# Side-chain swaps in a nanobody against a TetR-type protein

The target was an HTH tetR-type domain-containing protein.

Target sequence: MPVDGRVARGDATRRIVLRRAVDIASVEGLDGLSLGRLATELDLSKSGVFALFGSKEELQLAAVETASAIFAENVVEPTLEVEQGIARLRALCANWLDYSERRVFPGGCFFFNTGAEFDARTGRVHDAVANASRAFAQFIRSTAVEARKAGHLRESVDVNRLAFELHALGRAANADSVMFGGTEPYALARAAITARLDAAAVP

Starting nanobody, numbered sequentially along its chain: EVQLVESGGGLVQPGGSLTLSCAASGFYIVFFEMAWYRQAPGKKRELVAYILRDGSADYMKSVKGRFTISRDNAKNSVYLQMNSLRAEDTAVYYCAAGFRPDRWKYWGQGTLVTVSS

Predicted complex (target, then binder):
Amino acid sequence: MPVDGRVARGDATRRIVLRRAVDIASVEGLDGLSLGRLATELDLSKSGVFALFGSKEELQLAAVETASAIFAENVVEPTLEVEQGIARLRALCANWLDYSERRVFPGGCFFFNTGAEFDARTGRVHDAVANASRAFAQFIRSTAVEARKAGHLRESVDVNRLAFELHALGRAANADSVMFGGTEPYALARAAITARLDAAAVP
Amino acid sequence: EVQLVESGGGLVQPGGSLTLSCAASGFYIVFFEMAWYRQAPGKKRELVAYILRDGSADYMKSVKGRFTISRDNAKNSVYLQMNSLRAEDTAVYYCAAGFRPDRWKYWGQGTLVTVSS
């Protein structure tokens, strides 16, 4: 069935509910989601919200998808607008830290927080979170690979190690800022990332 | 450079089958929902099928049961398996990356499918 006006209106309501859901989950975890709570907070009927999702698990899966779209809009898409090479790698790191620091999600990076929540679990929600996290790790790595291929990084650079280090610095900044408040962890991460990329760059 | 490149189009007889491929470069499709659109001569471009990041898919009514969309994130590719082809399936087929219903950001140049005797 092609998209029609009724589907588009239903999608709009679903987006409003899911936007609230991802914000809650970023602070309280995906376990903290409930259809009843969302209905109450958004002043919607419980039966209406249930009709949109059907179960807590489906709500959690939809929340991961919504968070992935928001992440892509804030981090991936702006990064892809920058020319491939070290400039893109620098933009990736900057956009990612900015997304976390600005609290695009109120609990910080949705995927770091929900990753920690689900890393030791099994099931569909674990798989969704793990796949999203893996995709971002691979994005950092492939961006570094292309920077080296373009001659912007020294040939001797271990791109797997570099990608891991960049990812780790962003994780630490997010975790420390969320735990302790303030923005100093992002300043430290930016400085460390700049130093690391400068050391890897062709002089 | 961000690109989507379709392939696999061609001339096929009614009742035949064809597999379209869409290869992405310069970005990873894993971040996006993917879609196939088509445009027949003299007609508006229409959504044929879409597939979400989790593999969930939906289809326009006239192709449901005959066409299957799939994605292979490891190969950075999307496919459209078209079975039981009909003359009305003749169109240029376009691959798109983005988010339904109206945020399709990256598009391919299209591949022509002609269904005729």
């Amino acid at each position: 069935m092609p998209v029609d006006g009724r589907v588009a209106r239903g999608d709009a309501t679903r987006r409003i509910v899911l936007r609230r859901a991802v914000d809650i989950a970023s602070v309280e975890g995906l376990d903290g989601l409930s259809l009843g709570r969302l209905a109450t907070e958004l002043d919607l009927s419980k039966s209406g919200v249930f009709a949109l999702f059907g179960s807590k698990e489906e709500l959690q899966l939809a929340a991961v998808e919504t968070a992935s779209a928001i992440f892509a809009e804030n981090v991936v898409e702006p990064t892809l607008e920058v020319e491939q090479g070290i400039a893109r790698l620098r933009a990736l790191c900057a956009n990612w830290l900015d997304y976390s620091e600005r609290r695009v999600f109120p609990g910080g990076c949705f995927f770091f927080n929900t990753g920690a929540e689900f890393d030791a679990r099994t099931g569909r929600v674990h798989d969704a979170v793990a796949n999203a996290s893996r995709a971002f790790a691979q994005f950092i790595r492939s961006t570094a690979v292309e920077a080296r291929k373009a001659g912007h990084l020294r040939e001797s650079v271990d791109v797997n190690r570099l990608a891991f280090e960049l990812h780790a610095l962003g994780r630490a900044a997010n975790a420390d800022s969320v735990m302790f408040g303030g923005t100093e962890p992002y300043a430290l991460a930016r400085a460390a990332i700049t130093a690391r990329l400068d050391a890897a760059a062709v002089p | 450079e961000v690109q989507l490149v379709e392939s696999g189009g061609g001339l096929v007889q009614p009742g035949g089958s064809l597999t379209l491929s869409c290869a992405a470069s310069g970005f990873y499709i894993v971040f996006f929902e993917m879609a196939w659109y088509r445009q027949a001569p003299g007609k508006k471009r229409e959504l044929v099928a879409y597939i979400l990041r989790d593999g969930s898919a939906d289809y326009m009514k006239s192709v449901k049961g005959r066409f299957t969309i799939s994605r292979d994130n490891a190969k950075n590719s999307v496919y459209l398996q078209m079975n039981s082809l009909r003359a009305e399936d003749t169109a240029v087929y376009y691959c798109a990356a983005g988010f339904r219903p109206d945020r399709w950001k990256y598009w391919g140049q299209g591949t022509l499918v002609t269904v005729s005797s």

Every structure and every change in binding described here came from computation, with nothing measured.

## G26Y + F31V

Both swaps lay in the binder's CDR1. G26 had grazed target L80 and R88, while F31 had rested against a hydrophobic patch formed by target V76, A135, F136 and F139. Predicted affinity fell sharply from that of the starting design, and no reliable pose emerged. Valine may have been too short for the patch, although the added tyrosine could also have been responsible.

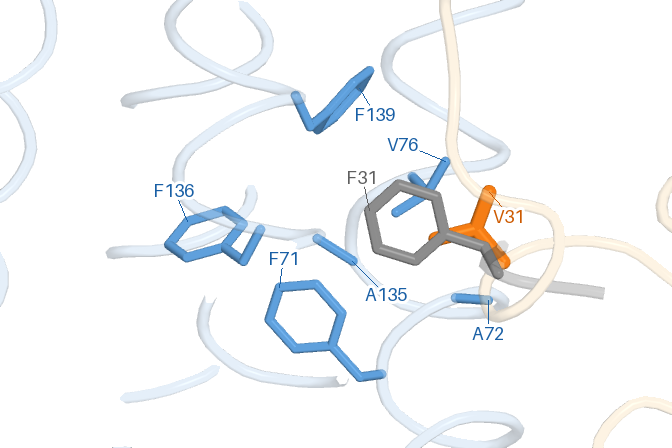
F31V near target V76, A135, F136 and F139, with the old side chain gray, the new one orange and target residues blue. Throughout, dashed lines are the polar contacts of just the one model drawn; the text follows the consensus of the predictions, so the two can differ.

## F31L + F32N + F99Y

Next to F31 on its patch, binder F32 had touched target V76 and E77, and F99 in CDR3 had covered target A69 and A72. The three swaps were predicted to diminish binding greatly. The variant could not be placed with confidence, perhaps because too much nonpolar surface had been removed from CDR1.

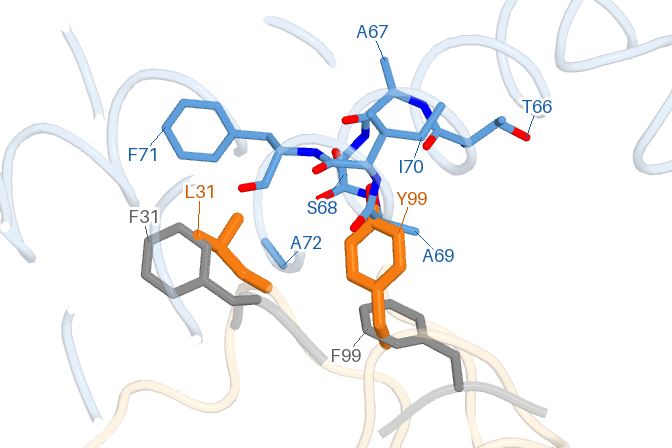
F31L and F99Y laid onto the earlier pose, with target S68, A69, F71 and A72.

## G26Q + R53E

G26 had lain at the fringe of the interface, whereas R53 in CDR2 had contacted target E65 and S68, forming a salt bridge with the former. This variant was far inferior by the score and had no dependable pose. Repulsion between the new glutamate and target E65 was a plausible cause, but this pair alone could not separate the two swaps.

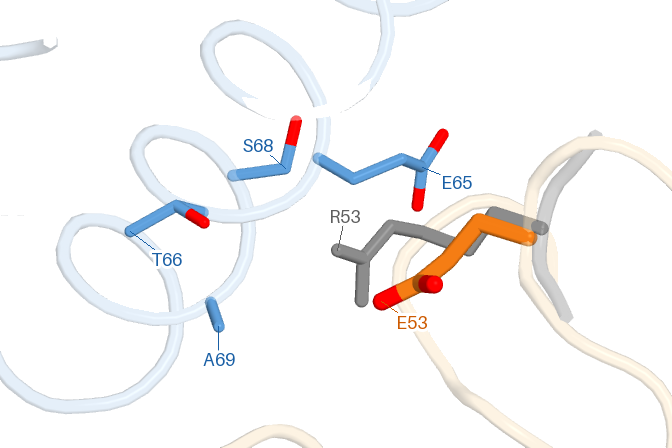
R53E superimposed on the earlier pose beside target E65, T66, S68 and A69.

## F31S + R100Y

F31 had occupied the hydrophobic patch. R100 in CDR3 had formed a salt bridge with target D11 and a backbone hydrogen bond with target R15, while lying near the like charge of target R14. Predicted affinity dropped steeply, and the binding geometry became uncertain. A small polar serine probably suited the patch poorly, and losing the salt bridge may have added to the cost.

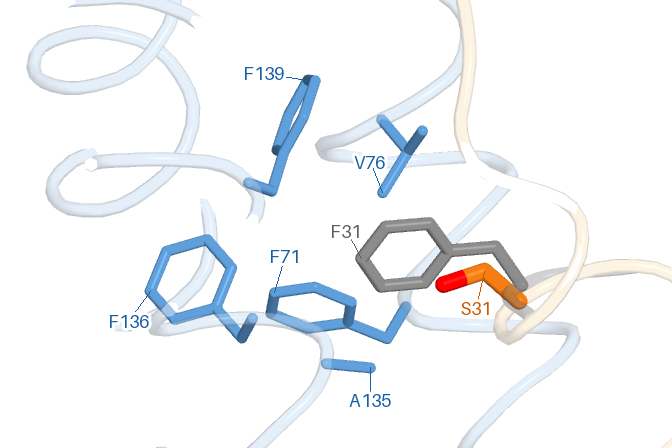
F31S laid onto the earlier pose among target V76, A135, F136 and F139.

## R53E

Here the arginine that had paired with target E65 was the only residue changed. The swap was predicted to diminish binding severely, again without a trustworthy pose. Charge reversal was thus sufficient without G26Q, most likely because it replaced an attraction with two neighbouring carboxylates. The starting design remained the running best.

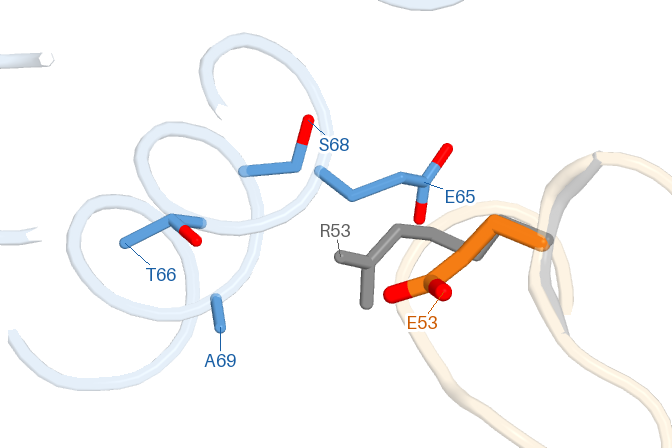
R53E overlaid on the earlier pose near target E65 and S68.

## F31L + F99Y

This variant replaced the phenylalanine on the hydrophobic patch and the one over target A69 and A72, keeping binder F32. Predicted affinity rose greatly, and both swaps were carried forward in the new running best.

L31 touched target A135 and F139, a smaller footprint than before, while Y99 extended its contacts to target S68. Elsewhere, binder D102 gained a salt bridge with target R15 and binder Y106 met target L80, although binder Y28, F32 and R53 each lost some packing. The benefit may have come from this wider adjustment, and neither swap could be credited alone. The earlier triple variant differed only by F32N, which showed that asparagine there was very costly to predicted binding in this setting.

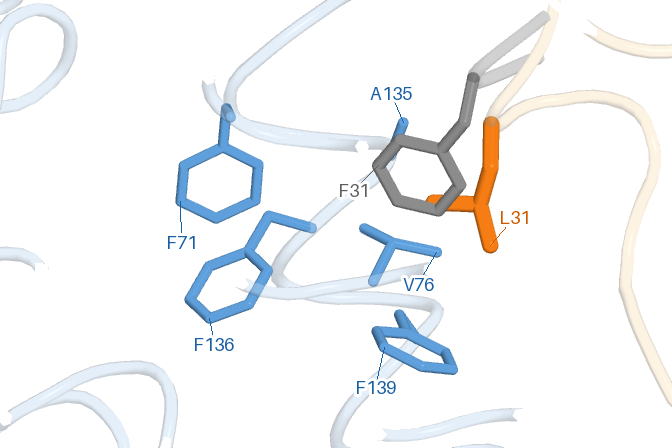
F31L beside target V76, A135, F136 and F139.

## Y28I + V30G

In the running best, CDR1 residues Y28 and V30 had leaned on target S142 and A135, respectively. With both replaced by smaller residues, the variant was far inferior by the score. No reliable pose was available to show why, but lost packing or a more flexible loop could have contributed.

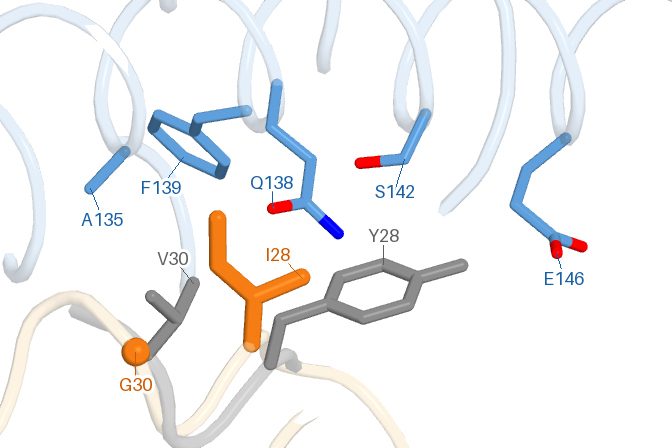
Y28I and V30G laid onto the earlier pose along target A135, Q138, F139 and S142.

## V30L + R53Q + R103H

One swap fell in each CDR. V30 had touched target A135, R53 had hydrogen-bonded to target S68, and R103 had formed salt bridges with target E73 and E77. Predicted affinity fell heavily, leaving the pose unresolved. Removing two arginines from a surface facing several glutamates was a likely burden, though the bulkier leucine could not be excluded.

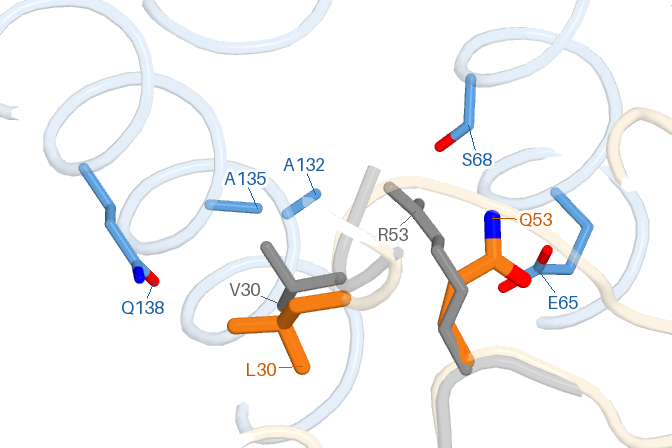
V30L and R53Q overlaid on the earlier pose with target E65, S68, A135 and Q138.

## V30G

The valine against target A135 was swapped for glycine on its own. Predicted affinity was essentially unchanged, and the running best was retained. G30 only brushed A135, but binder Y28 moved from target S142 to A135 and Q138, and binder L31 reached target V76, which may have compensated. This suggested that the loss with Y28I + V30G had depended on the isoleucine.

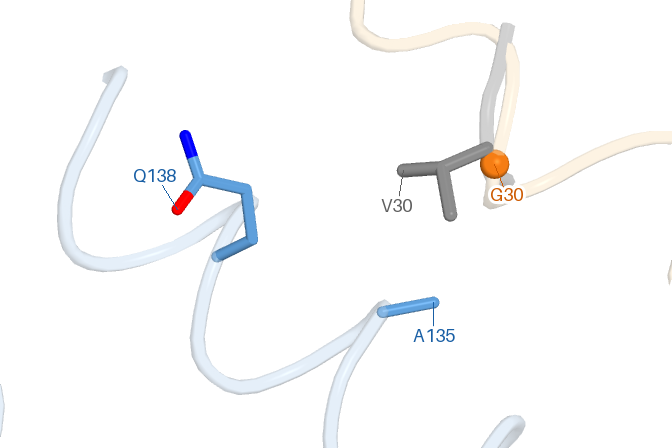
V30G next to target A135 and Q138.

## Y28L + V30G + D54V

Y28 and V30 had contacted target S142 and A135, while D54 in CDR2 had lacked a consistent partner. The combination was predicted to boost binding and became the running best.

In a shifted pose, L28 lay against target Q138, V54 met target N131, and G30 skimmed target A135. Binder L31 and R53 added contacts with target V76 and A132, respectively. Since V30G alone had been neutral, the gain probably involved one or both of the other swaps. D54V may have helped by exchanging a negative charge near an acidic surface for a side chain able to pack.

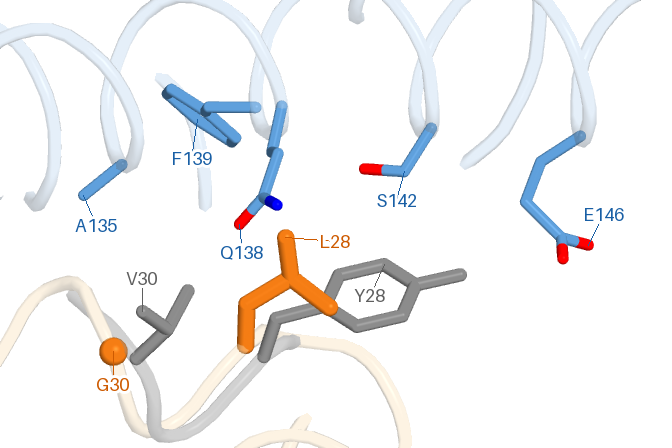
Y28L and V30G along target A135, Q138, F139 and S142.

## L52N + V54Y + K105R

In CDR2, L52 had made no lasting contact and V54 had touched target N131; in CDR3, K105 had rested on target E77. The variant proved far inferior by the score and yielded no credible pose. Tyrosine may have crowded the space that valine occupied, but the contacts did not identify a cause.

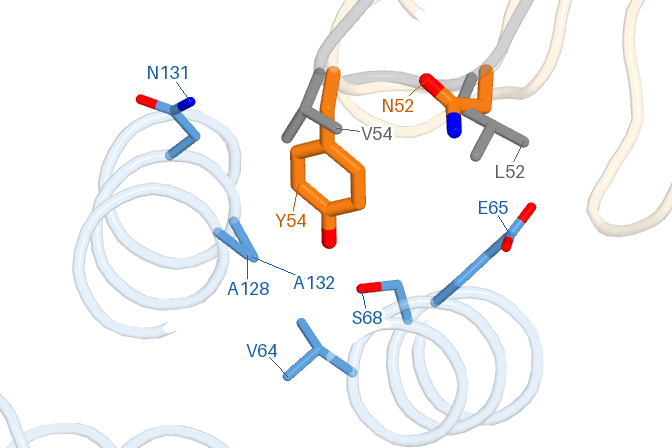
V54Y and L52N near target V64, E65, A128 and N131.

## L31V + R103H

L31 had spanned target V76, A135 and F139, and R103 had paired with target E73 and E77. Predicted affinity fell. V31 no longer reached F139, and H103 held no steady contact. The pose moved, bringing CDR2 onto target E65 while CDR1 lost contacts. Both the shorter side chain at 31 and the loss of salt bridges to a largely neutral histidine were plausible causes.

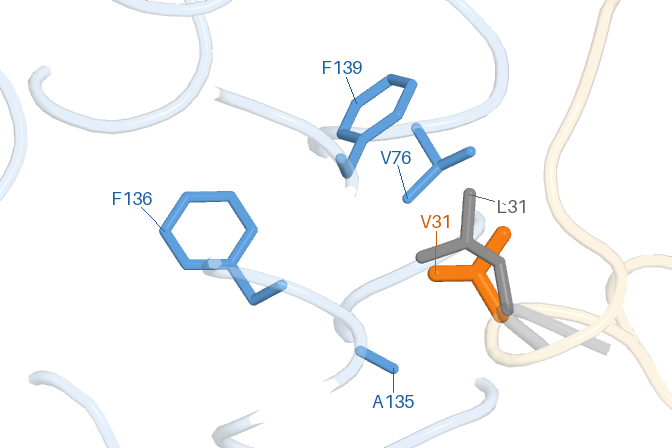
L31V facing target V76, A135, F136 and F139.

## F27I + G30L + R103N

F27 in CDR1 had lain against target L80, G30 had grazed target A135, and R103 had bridged target E73 and E77. These swaps were predicted to diminish binding markedly. In an altered pose, L30 gained packing with target A135 and Q138, but I27 scarcely reached L80 and N103 found no stable partner. The added packing apparently could not repay the lost aromatic contact and salt bridges.

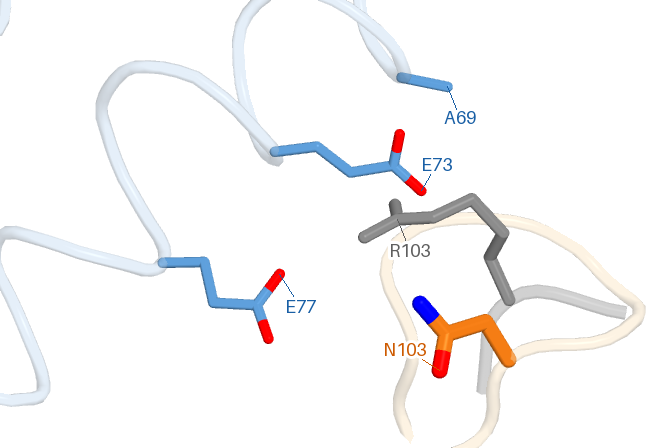
R103N near target A69, E73 and E77.

## L31V

The leucine on target V76, A135 and F139 was now shortened with no accompanying swap. Predicted affinity fell sharply. V31 kept A135 and F139 but lost V76, suggesting that valine could reach either side of the patch without spanning it. The contacts did not explain why the loss was larger than with R103H alongside.

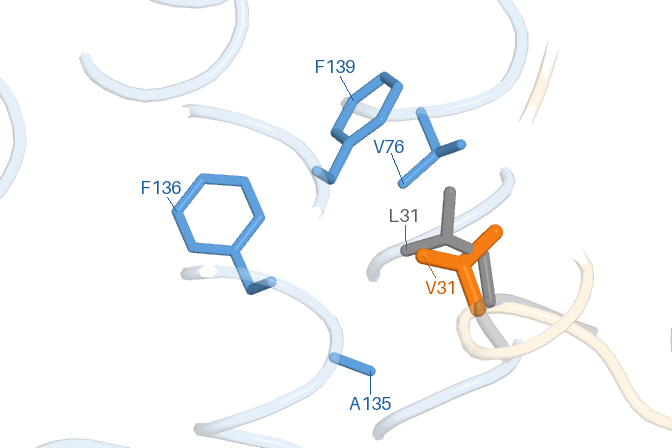
The single L31V swap with target V76, A135, F136 and F139.

## L28Q + L31I + R103H

L28 had touched target Q138, L31 the hydrophobic patch, and R103 the target's E73 and E77. The result was far inferior by the score, with no well-defined pose. Isoleucine, branched near the backbone like valine, may have fitted the patch poorly, but its effect could not be separated from the added polarity at 28 or the lost charge at 103.

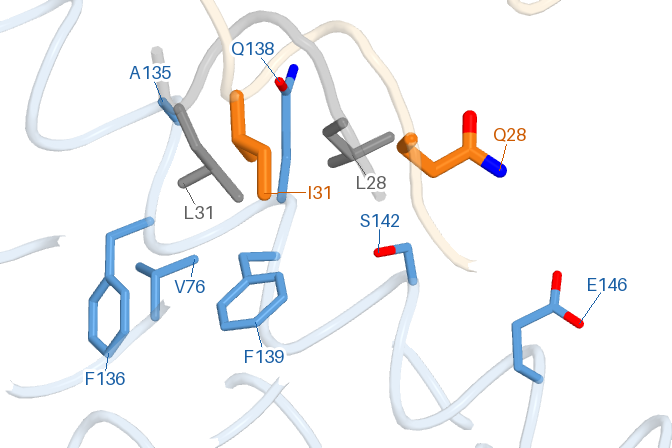
L31I and L28Q beside target V76, A135, Q138 and F139.

## R100K

In the running best, R100 of CDR3 had sat close to the positive charge of target R14. Swapping it for lysine left predicted affinity about level, and arginine was kept. K100 lay near the same residue, so conserving the charge presumably conserved the electrostatic balance.

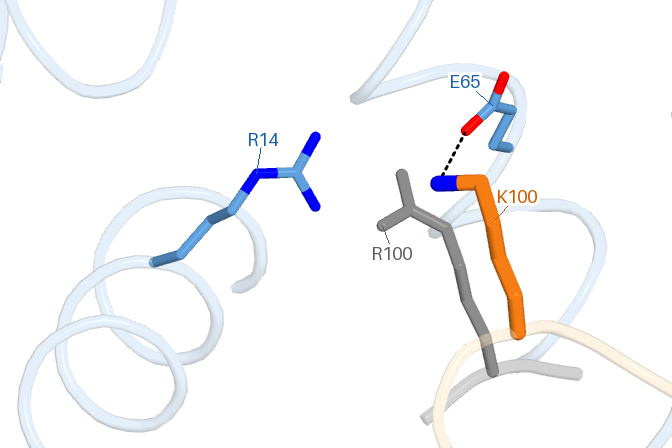
R100K with target R14 and E65.

## L52K + D102Y

L52 in CDR2 had been without a steady partner, while D102 in CDR3 had formed a salt bridge with target R15. The pair was predicted to diminish binding strongly. As the pose shifted, K52 touched target E65 but also approached the like charge of target R14, and Y102 made no persistent contact. The new repulsion and the lost salt bridge may both have counted.

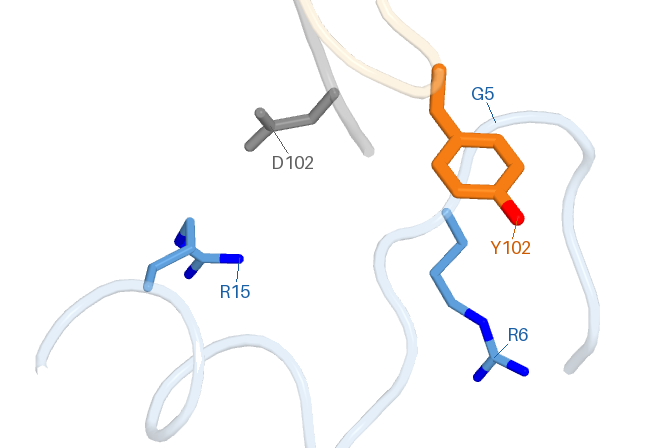
D102Y near target G5, R6 and R15.

## E33V

E33 in CDR1 had placed its carboxylate near that of target E65. With valine there, predicted affinity rose, and the variant became the running best.

V33 itself made only glancing contact with E65, so the likely benefit was relief of repulsion. The binder resettled: L52 packed against target E65, R53 formed a backbone hydrogen bond with it, and L28 reached target F139, while binder G26, F27 and F32 gave up contacts. Similar movements had accompanied inferior variants, so the shift alone was unlikely to explain the gain.

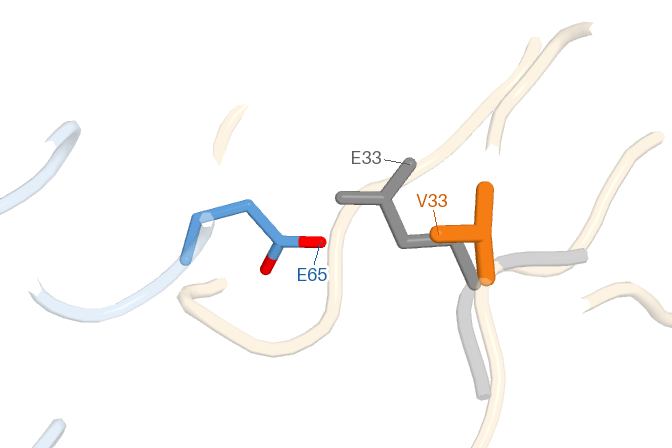
E33V beside target E65.

## The final design and what the target favors

The overall best carried Y28L + V30G + F31L + E33V + D54V + F99Y. It was far superior to the start by the score, and its interface was modelled with confidence.

Final sequence: EVQLVESGGGLVQPGGSLTLSCAASGFLIGLFVMAWYRQAPGKKRELVAYILRVGSADYMKSVKGRFTISRDNAKNSVYLQMNSLRAEDTAVYYCAAGYRPDRWKYWGQGTLVTVSS

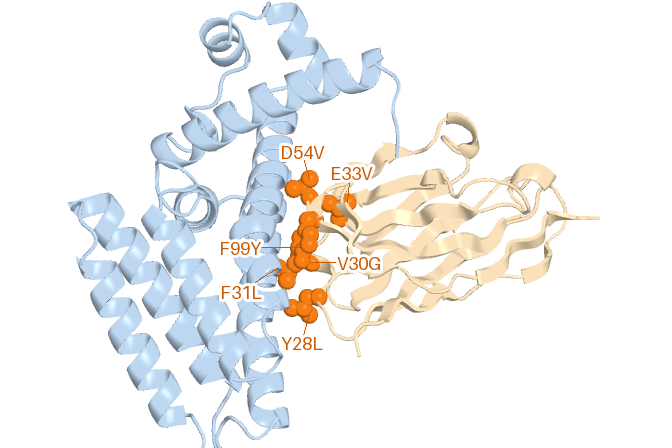
The whole final complex, with the target pale blue, the binder pale orange and side chains that differ from the start as orange spheres.

The predictions favored nonpolar CDR1 side chains of suitable reach and shape. Binder L31 spanned target V76, A135 and F139, with binder L28 alongside on target Q138 and F139. Position 30 needed no side chain. Valine at 31 and asparagine at 32 were costly where their effects could be isolated, and isoleucine at 28 appeared unfavorable.

Along the target's acidic helix, the predictions favored arginines with uncharged neighbours. Binder R53 formed a salt bridge with target E65, flanked by the packing of binder L52 and V54. In CDR3, Y99 lay on target A72 and E77, R100 now paired with target E73, and R103 bridged target E73 and E77. Every variant that replaced R103 was inferior, though each carried other swaps too.

Overall, the predictions favored a binder that covers the hydrophobic patch with leucine, keeps arginine at 53 and 103, and avoids negative charge near target E65, particularly at binder positions 33 and 53.